The target is a Fibrobacter succinogenes major paralogous domain-containing protein from an unclassified Fibrobacter.

Target sequence: MVDERDGKIYKTVVIGSQTWMAENLNYADSVQTPSLKERSWCRNDDADECSIFGRLYTWIAAIDSISLANDANDPQNCGYGVVCDRLKDDALALAPVQGVCPNGWHLLSLAEWETLFESVGGCESDFWSVTQNESEDYHGRYAHYVFMTCYADYAFLQGSDRVKSNAMSVRCLED

Starting minibinder sequence: KKYIKFYFDSEKPSRVEQVKIFATAIEKLKEGKGEEAEEAVKKLPPKAQEKAREFLEELKEELK

Structure prediction before any mutation:
């Protein structure tokens, strides 16, 4: 697939009737997407690492928080220290959130990761989900991510939480 | 390869160590050592234990 925003090309995999991005997103345009300003970078601050591993995005960048805040119909503050309604499981089940993904693609929810990741091999890889941690005990500071670990004859897809200010890789699912 | 999905809220033991513990439990169950499999499961965080037991019950049915 080609990201029309910057002309970058990504490999894709078809899983059932869905198309999944098989490479890490490497979109960097902080002018077109202000949420990326100071919220994404290459591993080790090394531009060559981006060519191999894509960019790392804070969760705030991954969800494109400014776009959510400027939604004409349902503006939502989904930043650090906030639990917003748009990124609750009920709302995500009804409609996907594009986040930092290309037009026609969306940032996966935790539920989508749990359903679709079985077909995609990868070890020691961390990916953001669009799913926030809704618990009051977490004070809107954490979001869900997935991690794949390989050990012996098994591949494990693990889900957990990480502070929203951490940076991780992003992959996208076609709408 | 077999794909195993589980979710946990704890960083202790580490996520990599939890995978090793879970794999040990699976191998013990395959060897017919159900008590040793359960001993391994108890080393996991509570939510990981719940998921591990669900998987091991399915594995028991497959091994019959």
């Amino acid at each position: 697939m080609v990201d029309e925003r910057d002309g970058k090309i990504y490999k894709t995999v078809v899983i059932g009737s869905q198309t999944w991005m098989a490479e890490n997103l490497n979109y960097a345009d902080s002018v077109q997407t202000p949420s990326l300003k100071e919220r994404s970078w290459c591993r080790n601050d090394d531009a060559d690492e981006c060519s191999i591993f894509g960019r790392l995005y804070t969760w705030i960048a991954a969800i494109d928080s400014i776009s959510l805040a400027n939604d004409a119909n349902d503006p939502q503050n989904c930043g650090y220290g906030v639990v917003c309604d748009r990124l609750k499981d009920d709302a995500l089940a009804l409609a996907p959130v594009q986040g930092v993904c290309p037009n026609g693609w969306h940032l996966l929810s935790l539920a989508e990761w749990e359903t679709l990741f079985e077909s995609v091999g990868g070890c020691e890889s961390d990916f953001w989900s669009v799913t926030q941690n809704e618990s009051e005990d977490y004070h809107g500071r954490y979001a869900h991510y997935v991690f794949m670990t390989c050990y012996a004859d098994y591949a494990f897809l693990q889900g957990s939480d990480r502070v929203k200010s951490n940076a991780m890789s992003v992959r996208c699912l076609e709408d | 390869k077999k794909y195993i999905k589980f979710y946990f809220d704890s960083e202790k033991p580490s996520r990599v160590e939890q995978v090793k513990i879970f794999a040990t439990a699976i191998e013990k169950l395959k060897e017919g050592k159900g008590e040793e499999a359960e001993e391994a499961v108890k080393k996991l965080p509570p939510k990981a234990q719940e998921k591990a037991r669900e998987f091991l019950e399915e594995l028991k049915e497959e091994l019959k």

All structures and outcomes described here are computed, and none has been confirmed by experiment.

## Round 1: V19Y/K30Y

With V19Y/K30Y, the design is predicted to bind worse than the starting sequence. Both replacements put a bulky aromatic ring on the binder's first helix. Neither version settles into a reliable position on the target, so there are no contacts to explain the difference.

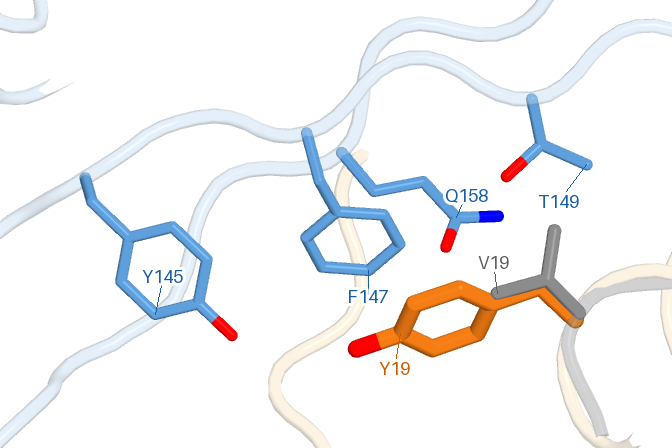
V19Y near target Y145, F147, T149 and Q158, with the old binder laid onto the new pose, the old side chain in gray, the new one in orange and target residues in blue. In every panel, a dashed line is a polar contact in that particular model; the discussion ignores those that don't recur across predictions.

## Round 2: A23P/I26H

Predicted binding is reduced by A23P/I26H. Proline tends to disrupt a helix, and histidine is more polar than isoleucine. Either could matter in this first helix, but the placement on the target remains uncertain.

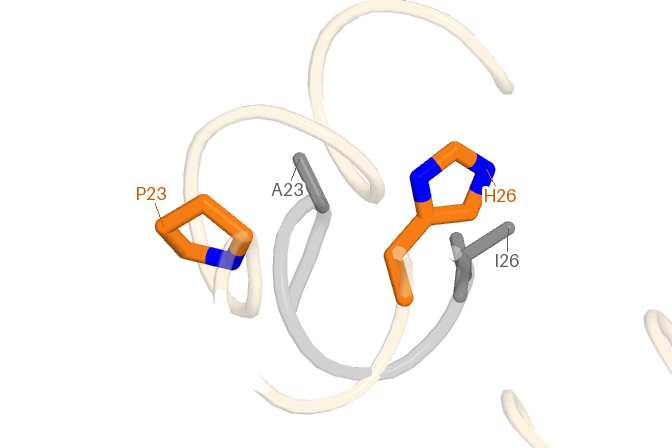
A23P/I26H, with the old binder laid onto the new pose and no target residue close enough to draw.

## Round 3: K2D/V19I

The pair K2D/V19I is computed to be unfavorable. It reverses a charge in the binder's N-terminal loop and adds a carbon to a first-helix side chain. Again, no dependable interface emerges to show why.

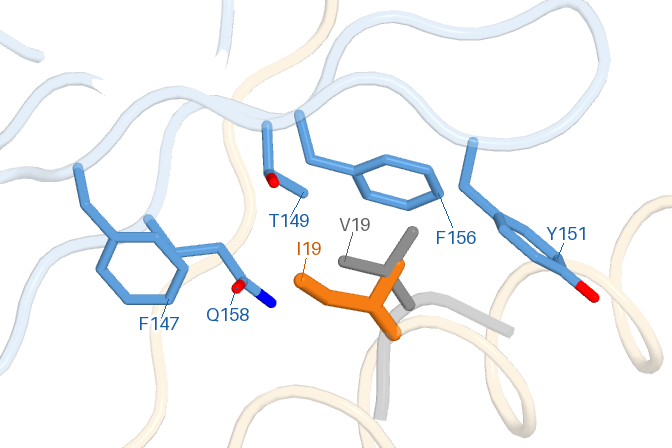
V19I with target F147, T149, Y151, F156 and Q158.

## Round 4: A23M/I26Q

A23M/I26Q is predicted to weaken binding. The first helix gains a long, flexible methionine and trades a hydrophobic side chain for an amide, without acquiring a well-defined site. The starting sequence remains the working design.

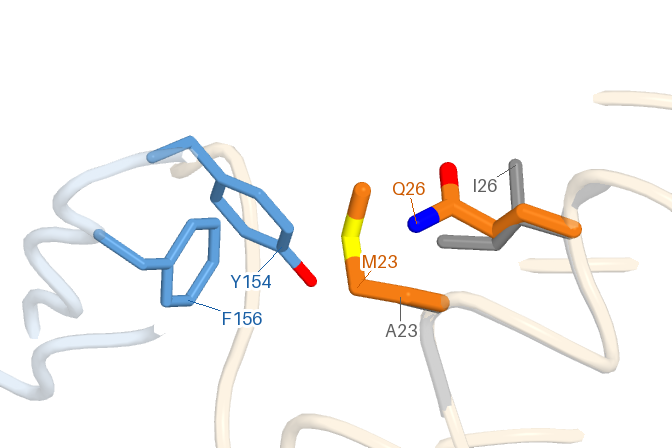
A23M/I26Q near target Y154 and F156, with the old binder laid onto the new pose.

## Round 5: Y3L

With Y3L, the modelled interaction gets stronger. The binder now has a credible position on the target, with L3, in its first strand, lying against target L116, F117, E118 and A155. This patch is largely hydrophobic, and it plausibly accommodates a compact leucine more easily than a tyrosine ring with its hydroxyl. Y3L is carried into the working design.

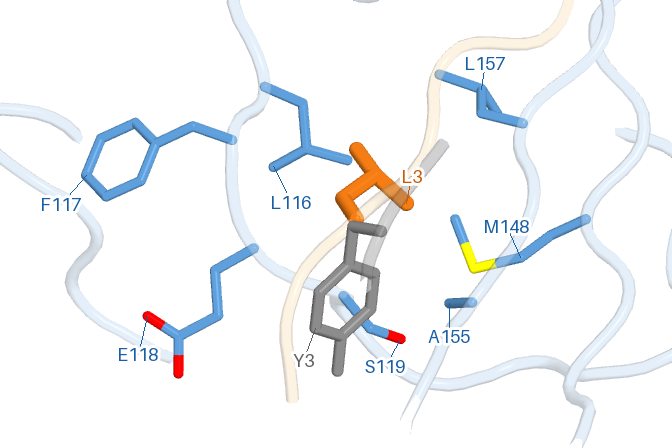
Y3L with target L116, F117, E118, M148, A155 and L157.

## Round 6: K1G/K2E

The design carrying K1G/K2E is predicted to bind much worse. In the working design, binder K1 rests on target D153, while binder K2 touches target Y154 and makes a main-chain hydrogen bond to target A155. The variant has no reliable placement. Removing positive charge and adding negative charge near an aspartate may be responsible, though the replacements cannot be judged separately.

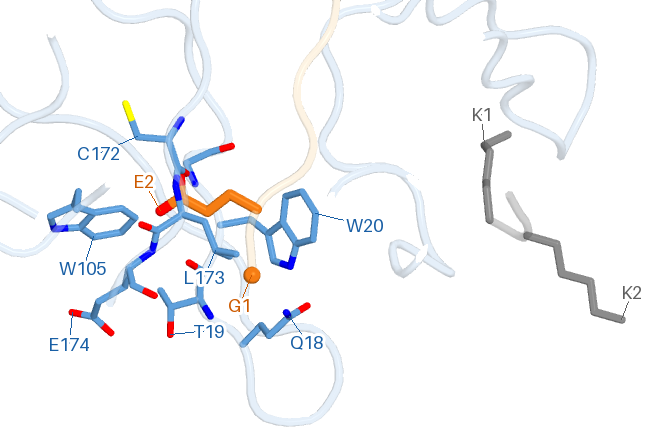
K1G/K2E, with the variant laid onto the earlier design's pose, near target Q18, T19, W20, M21, W105 and C172 to E174.

## Round 7: F6Y/E27K

Predicted binding is greatly improved by F6Y/E27K. Binder F6 already pairs its backbone with target L157 and leans on target Q158. Tyrosine keeps both interactions, adds a hydrogen bond to Q158 and extends the backbone pairing to target G159. Nearby, binder L3 picks up target F156 and binder Y7 reaches target H144 and S160, while binder K2 lets go of target Y154.

The binder's first strand thus seems to pair more fully with the target strand. Helix position 27 makes no lasting target contact as either glutamate or lysine. The contacts point toward Y6, but an indirect contribution from K27 cannot be excluded. Both join the working design.

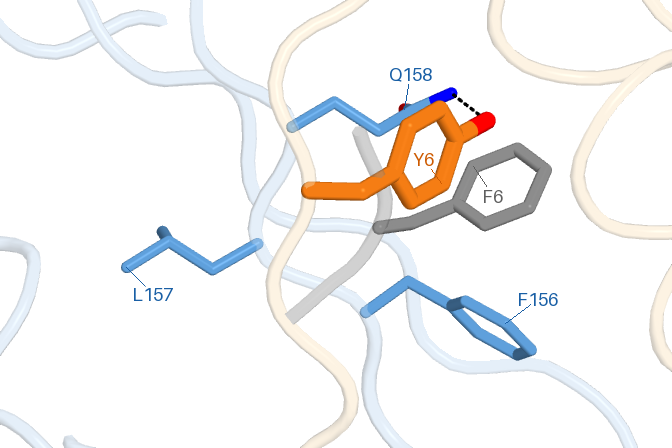
F6Y with target F156, L157 and Q158.

## Round 8: E11S

E11S is computed to be strongly unfavorable. Binder E11, in the loop after the first strand, forms a salt bridge with target R162. Serine is short and uncharged, and holds no persistent contact with the target. Binder K2 and F55 gain contact with target Y154, but this evidently does not compensate for the lost charge pair.

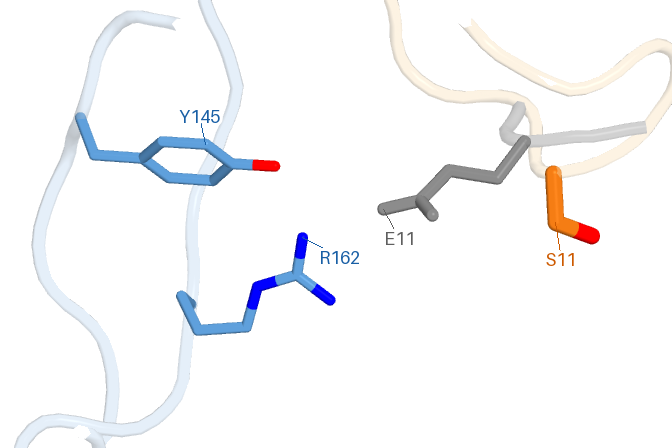
E11S with target Y145 and R162.

## Round 9: F8M/K30Y

The modelled interaction gets much weaker with F8M/K30Y. Binder F8 had been lying along target Q158, G159 and S160, its backbone bonded to G159, while binder K30 hydrogen-bonded to target Y154. The variant cannot be placed with confidence. Since opposite ends of the interface change together, the loss cannot be assigned to either.

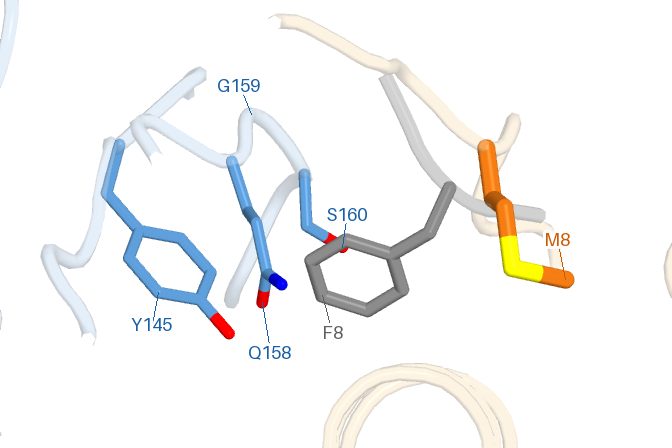
F8M with target Y145, Q158, G159 and S160.

## Round 10: Y7W

Y7W leaves predicted binding essentially unchanged. Binder Y7, in the first strand, covers target H144, G159 and S160 and hydrogen-bonds to target D161. Tryptophan covers the same surface and reaches target L110, but only rests against D161. The extra packing may roughly offset the lost hydrogen bond. The working design keeps tyrosine.

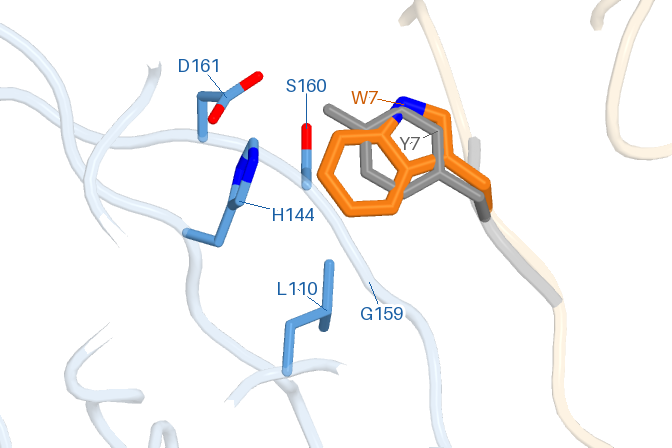
Y7W with target L110, H144, G159, S160 and D161.

## Round 11: L3I/Y7S

L3I/Y7S is predicted to weaken binding sharply. Isoleucine at binder position 3 stays on target L116, F117, E118 and A155, but gives up M148 and F156 while gaining L157. Serine at position 7 only grazes target G159, losing the ring's packing and its hydrogen bond to target D161. Binder K2 regains target Y154. The missing ring looks like the greater loss, although the altered branching at position 3 may also cost something.

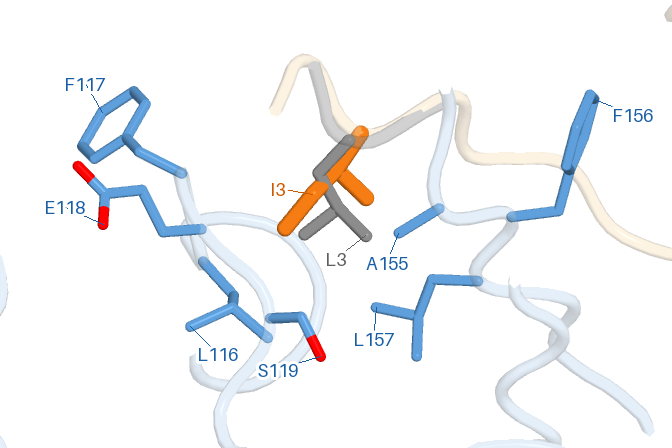
L3I with target L116, F117, E118, A155, F156 and L157.

## Round 12: Y7I/R15H

For Y7I/R15H, predicted binding is greatly reduced. Binder R15, on the first helix, forms a salt bridge with target D126, hydrogen-bonds to target Y145, lies against target F147 and has a backbone-mediated hydrogen bond with target Q158, all despite the like charge of target R162 nearby. Histidine is shorter and mostly neutral, so it is unlikely to reproduce this network. The aromatic ring at binder position 7 goes too, and the complex is no longer well defined.

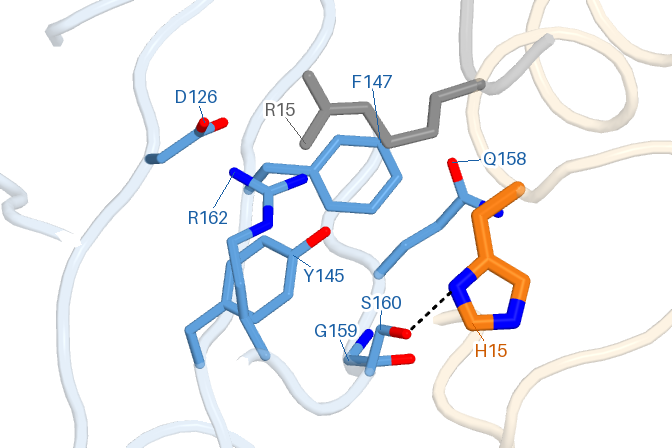
R15H with target D126, Y145, F147, Q158 and R162.

## Round 13: I4Y/Q18H

The I4Y/Q18H variant is predicted to bind far worse. Binder I4 is central to the strand pairing, with main-chain hydrogen bonds to target A155 and L157 and its side chain against target Y154 and F156. Binder Q18, on the first helix, merely brushes target Q158. The variant's placement is uncertain. Crowding by tyrosine is a reasonable suspicion, but Q18H may contribute.

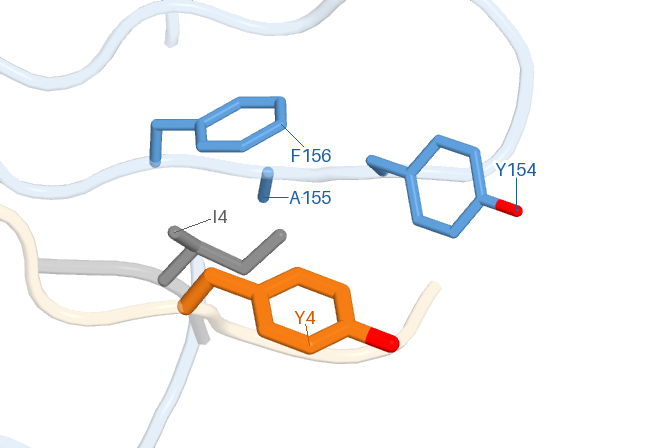
I4Y with target Y154, A155 and F156.

## Round 14: Y7Q

Y7Q alone makes the modelled interaction much weaker, and the binder loses its defined position. Glutamine could in principle still hydrogen-bond to target D161, but it offers no flat ring to lay over target H144, G159 and S160. Since tryptophan is tolerated without that hydrogen bond, broad aromatic packing appears to be what binder position 7 supplies.

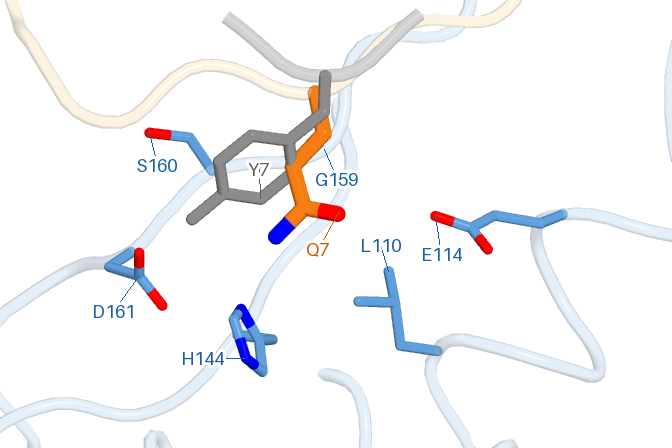
Y7Q with target L110, E114, H144, G159, S160 and D161.

## Round 15: K1I/R15N

K1I/R15N is computed to be highly unfavorable. Binder K1 had been hydrogen-bonding to the backbone of target A152 and touching target D153 and Y154. Asparagine at binder position 15 lacks the reach and charge that arginine brings to target D126. No trustworthy complex remains, and losing either positive side chain could be costly on this acidic target.

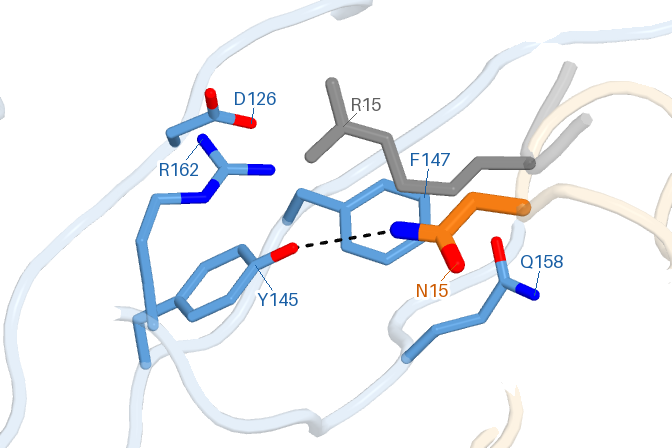
R15N with target D126, Y145, F147, Q158 and R162.

## Round 16: I4M/R15F

With I4M/R15F, predicted binding is again reduced by a wide margin. Methionine keeps binder position 4 hydrophobic but lacks the branching that suits a strand. Phenylalanine at binder position 15 might pack against target F147, but it cannot form the salt bridge to target D126. The variant has no dependable placement from which to separate these effects.

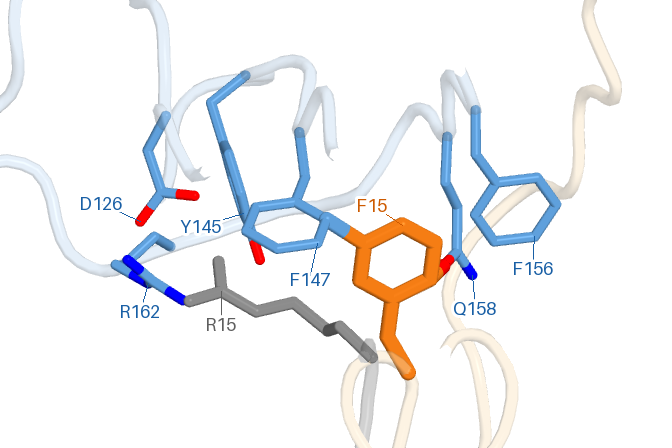
R15F with target D126, Y145, F147, F156, Q158 and R162.

## Round 17: F8L/V19F

The combination F8L/V19F is predicted to weaken binding substantially. Binder V19 nestles against target T149, Y151 and F156, where phenylalanine may be too large. Leucine meanwhile replaces the binder ring that lay along target Q158 to S160. The docking becomes uncertain, and either change could be responsible.

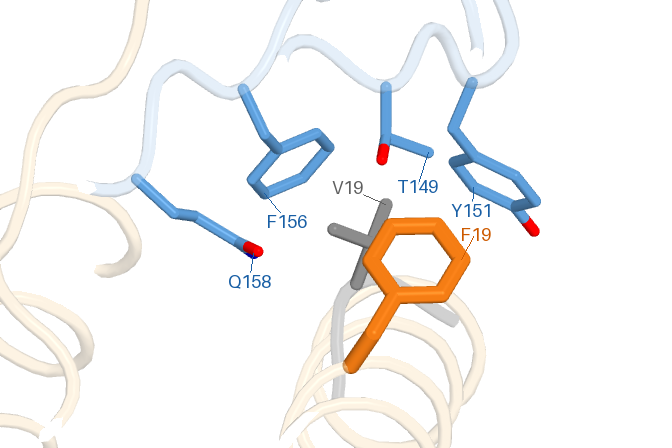
V19F with target T149, Y151, F156 and Q158.

## Round 18: Y7W/F8V

With Y7W/F8V, the design is predicted to bind better. Binder W7 covers target L110, H144, G159, S160 and D161, as it did in round 10. Binder V8 has less side-chain contact than phenylalanine, touching only target Q158, but it keeps the main-chain bond to target G159 and adds a backbone hydrogen bond with target S160.

Because Y7W alone made no appreciable difference, the gain appears to come from valine, by itself or together with tryptophan. Valine's preference for strands may help this end of the binder lie in register. Both replacements are kept.

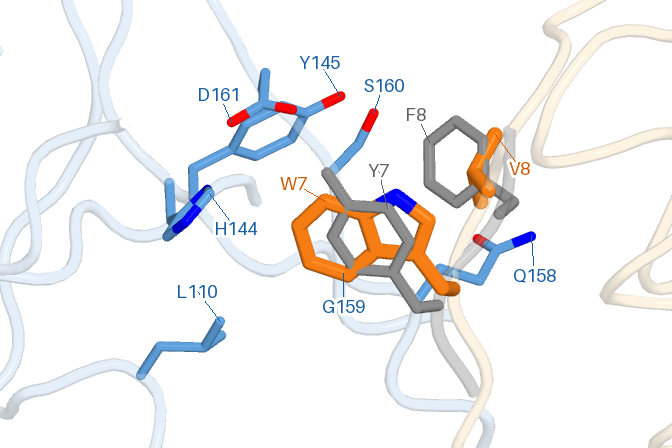
Y7W/F8V with target L110, H144, Y145, Q158, G159, S160 and D161.

## The final design

The best design of the run carries Y3L/F6Y/Y7W/F8V/E27K. It is predicted to bind much better than the starting sequence, with a confidently modelled interface.

Final sequence: KKLIKYWVDSEKPSRVEQVKIFATAIKKLKEGKGEEAEEAVKKLPPKAQEKAREFLEELKEELK

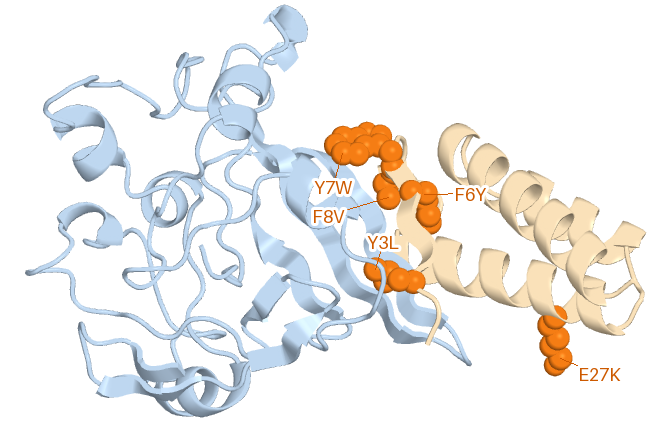
The whole final complex, with the target in pale blue, the binder in pale orange and side chains that differ from the start as orange spheres.

## What this target wants

The predictions favor a binder that pairs a strand with target A155 to G159, using the backbone of binder positions 2, 4, 6 and 8. Along that stretch, they favor leucine over tyrosine at position 3, against target L116, F117 and M148, and a large aromatic at position 7, over target H144, G159 and S160. The best design also has isoleucine at position 4 against target Y154 and F156, tyrosine at position 6 hydrogen-bonded to target Q158, and valine at position 8, though each was only tested alongside another change.

Complementary charges flank the strand. Binder E11 pairing with target R162 has direct support. Binder R15 pairing with target D126, and the N-terminal lysines near target D153, look worth keeping on the evidence of combined replacements. The first helix adds hydrophobic contacts, with binder V16, V19, F22, A23 and I26 covering target F147, Y151, Y154 and F156.

The predictions argue most clearly against a non-aromatic side chain at binder position 7 and against removing the acid at position 11. More tentatively, they disfavor replacing R15, stripping positive charge from the N-terminus, or putting bulky rings at positions 4 and 19.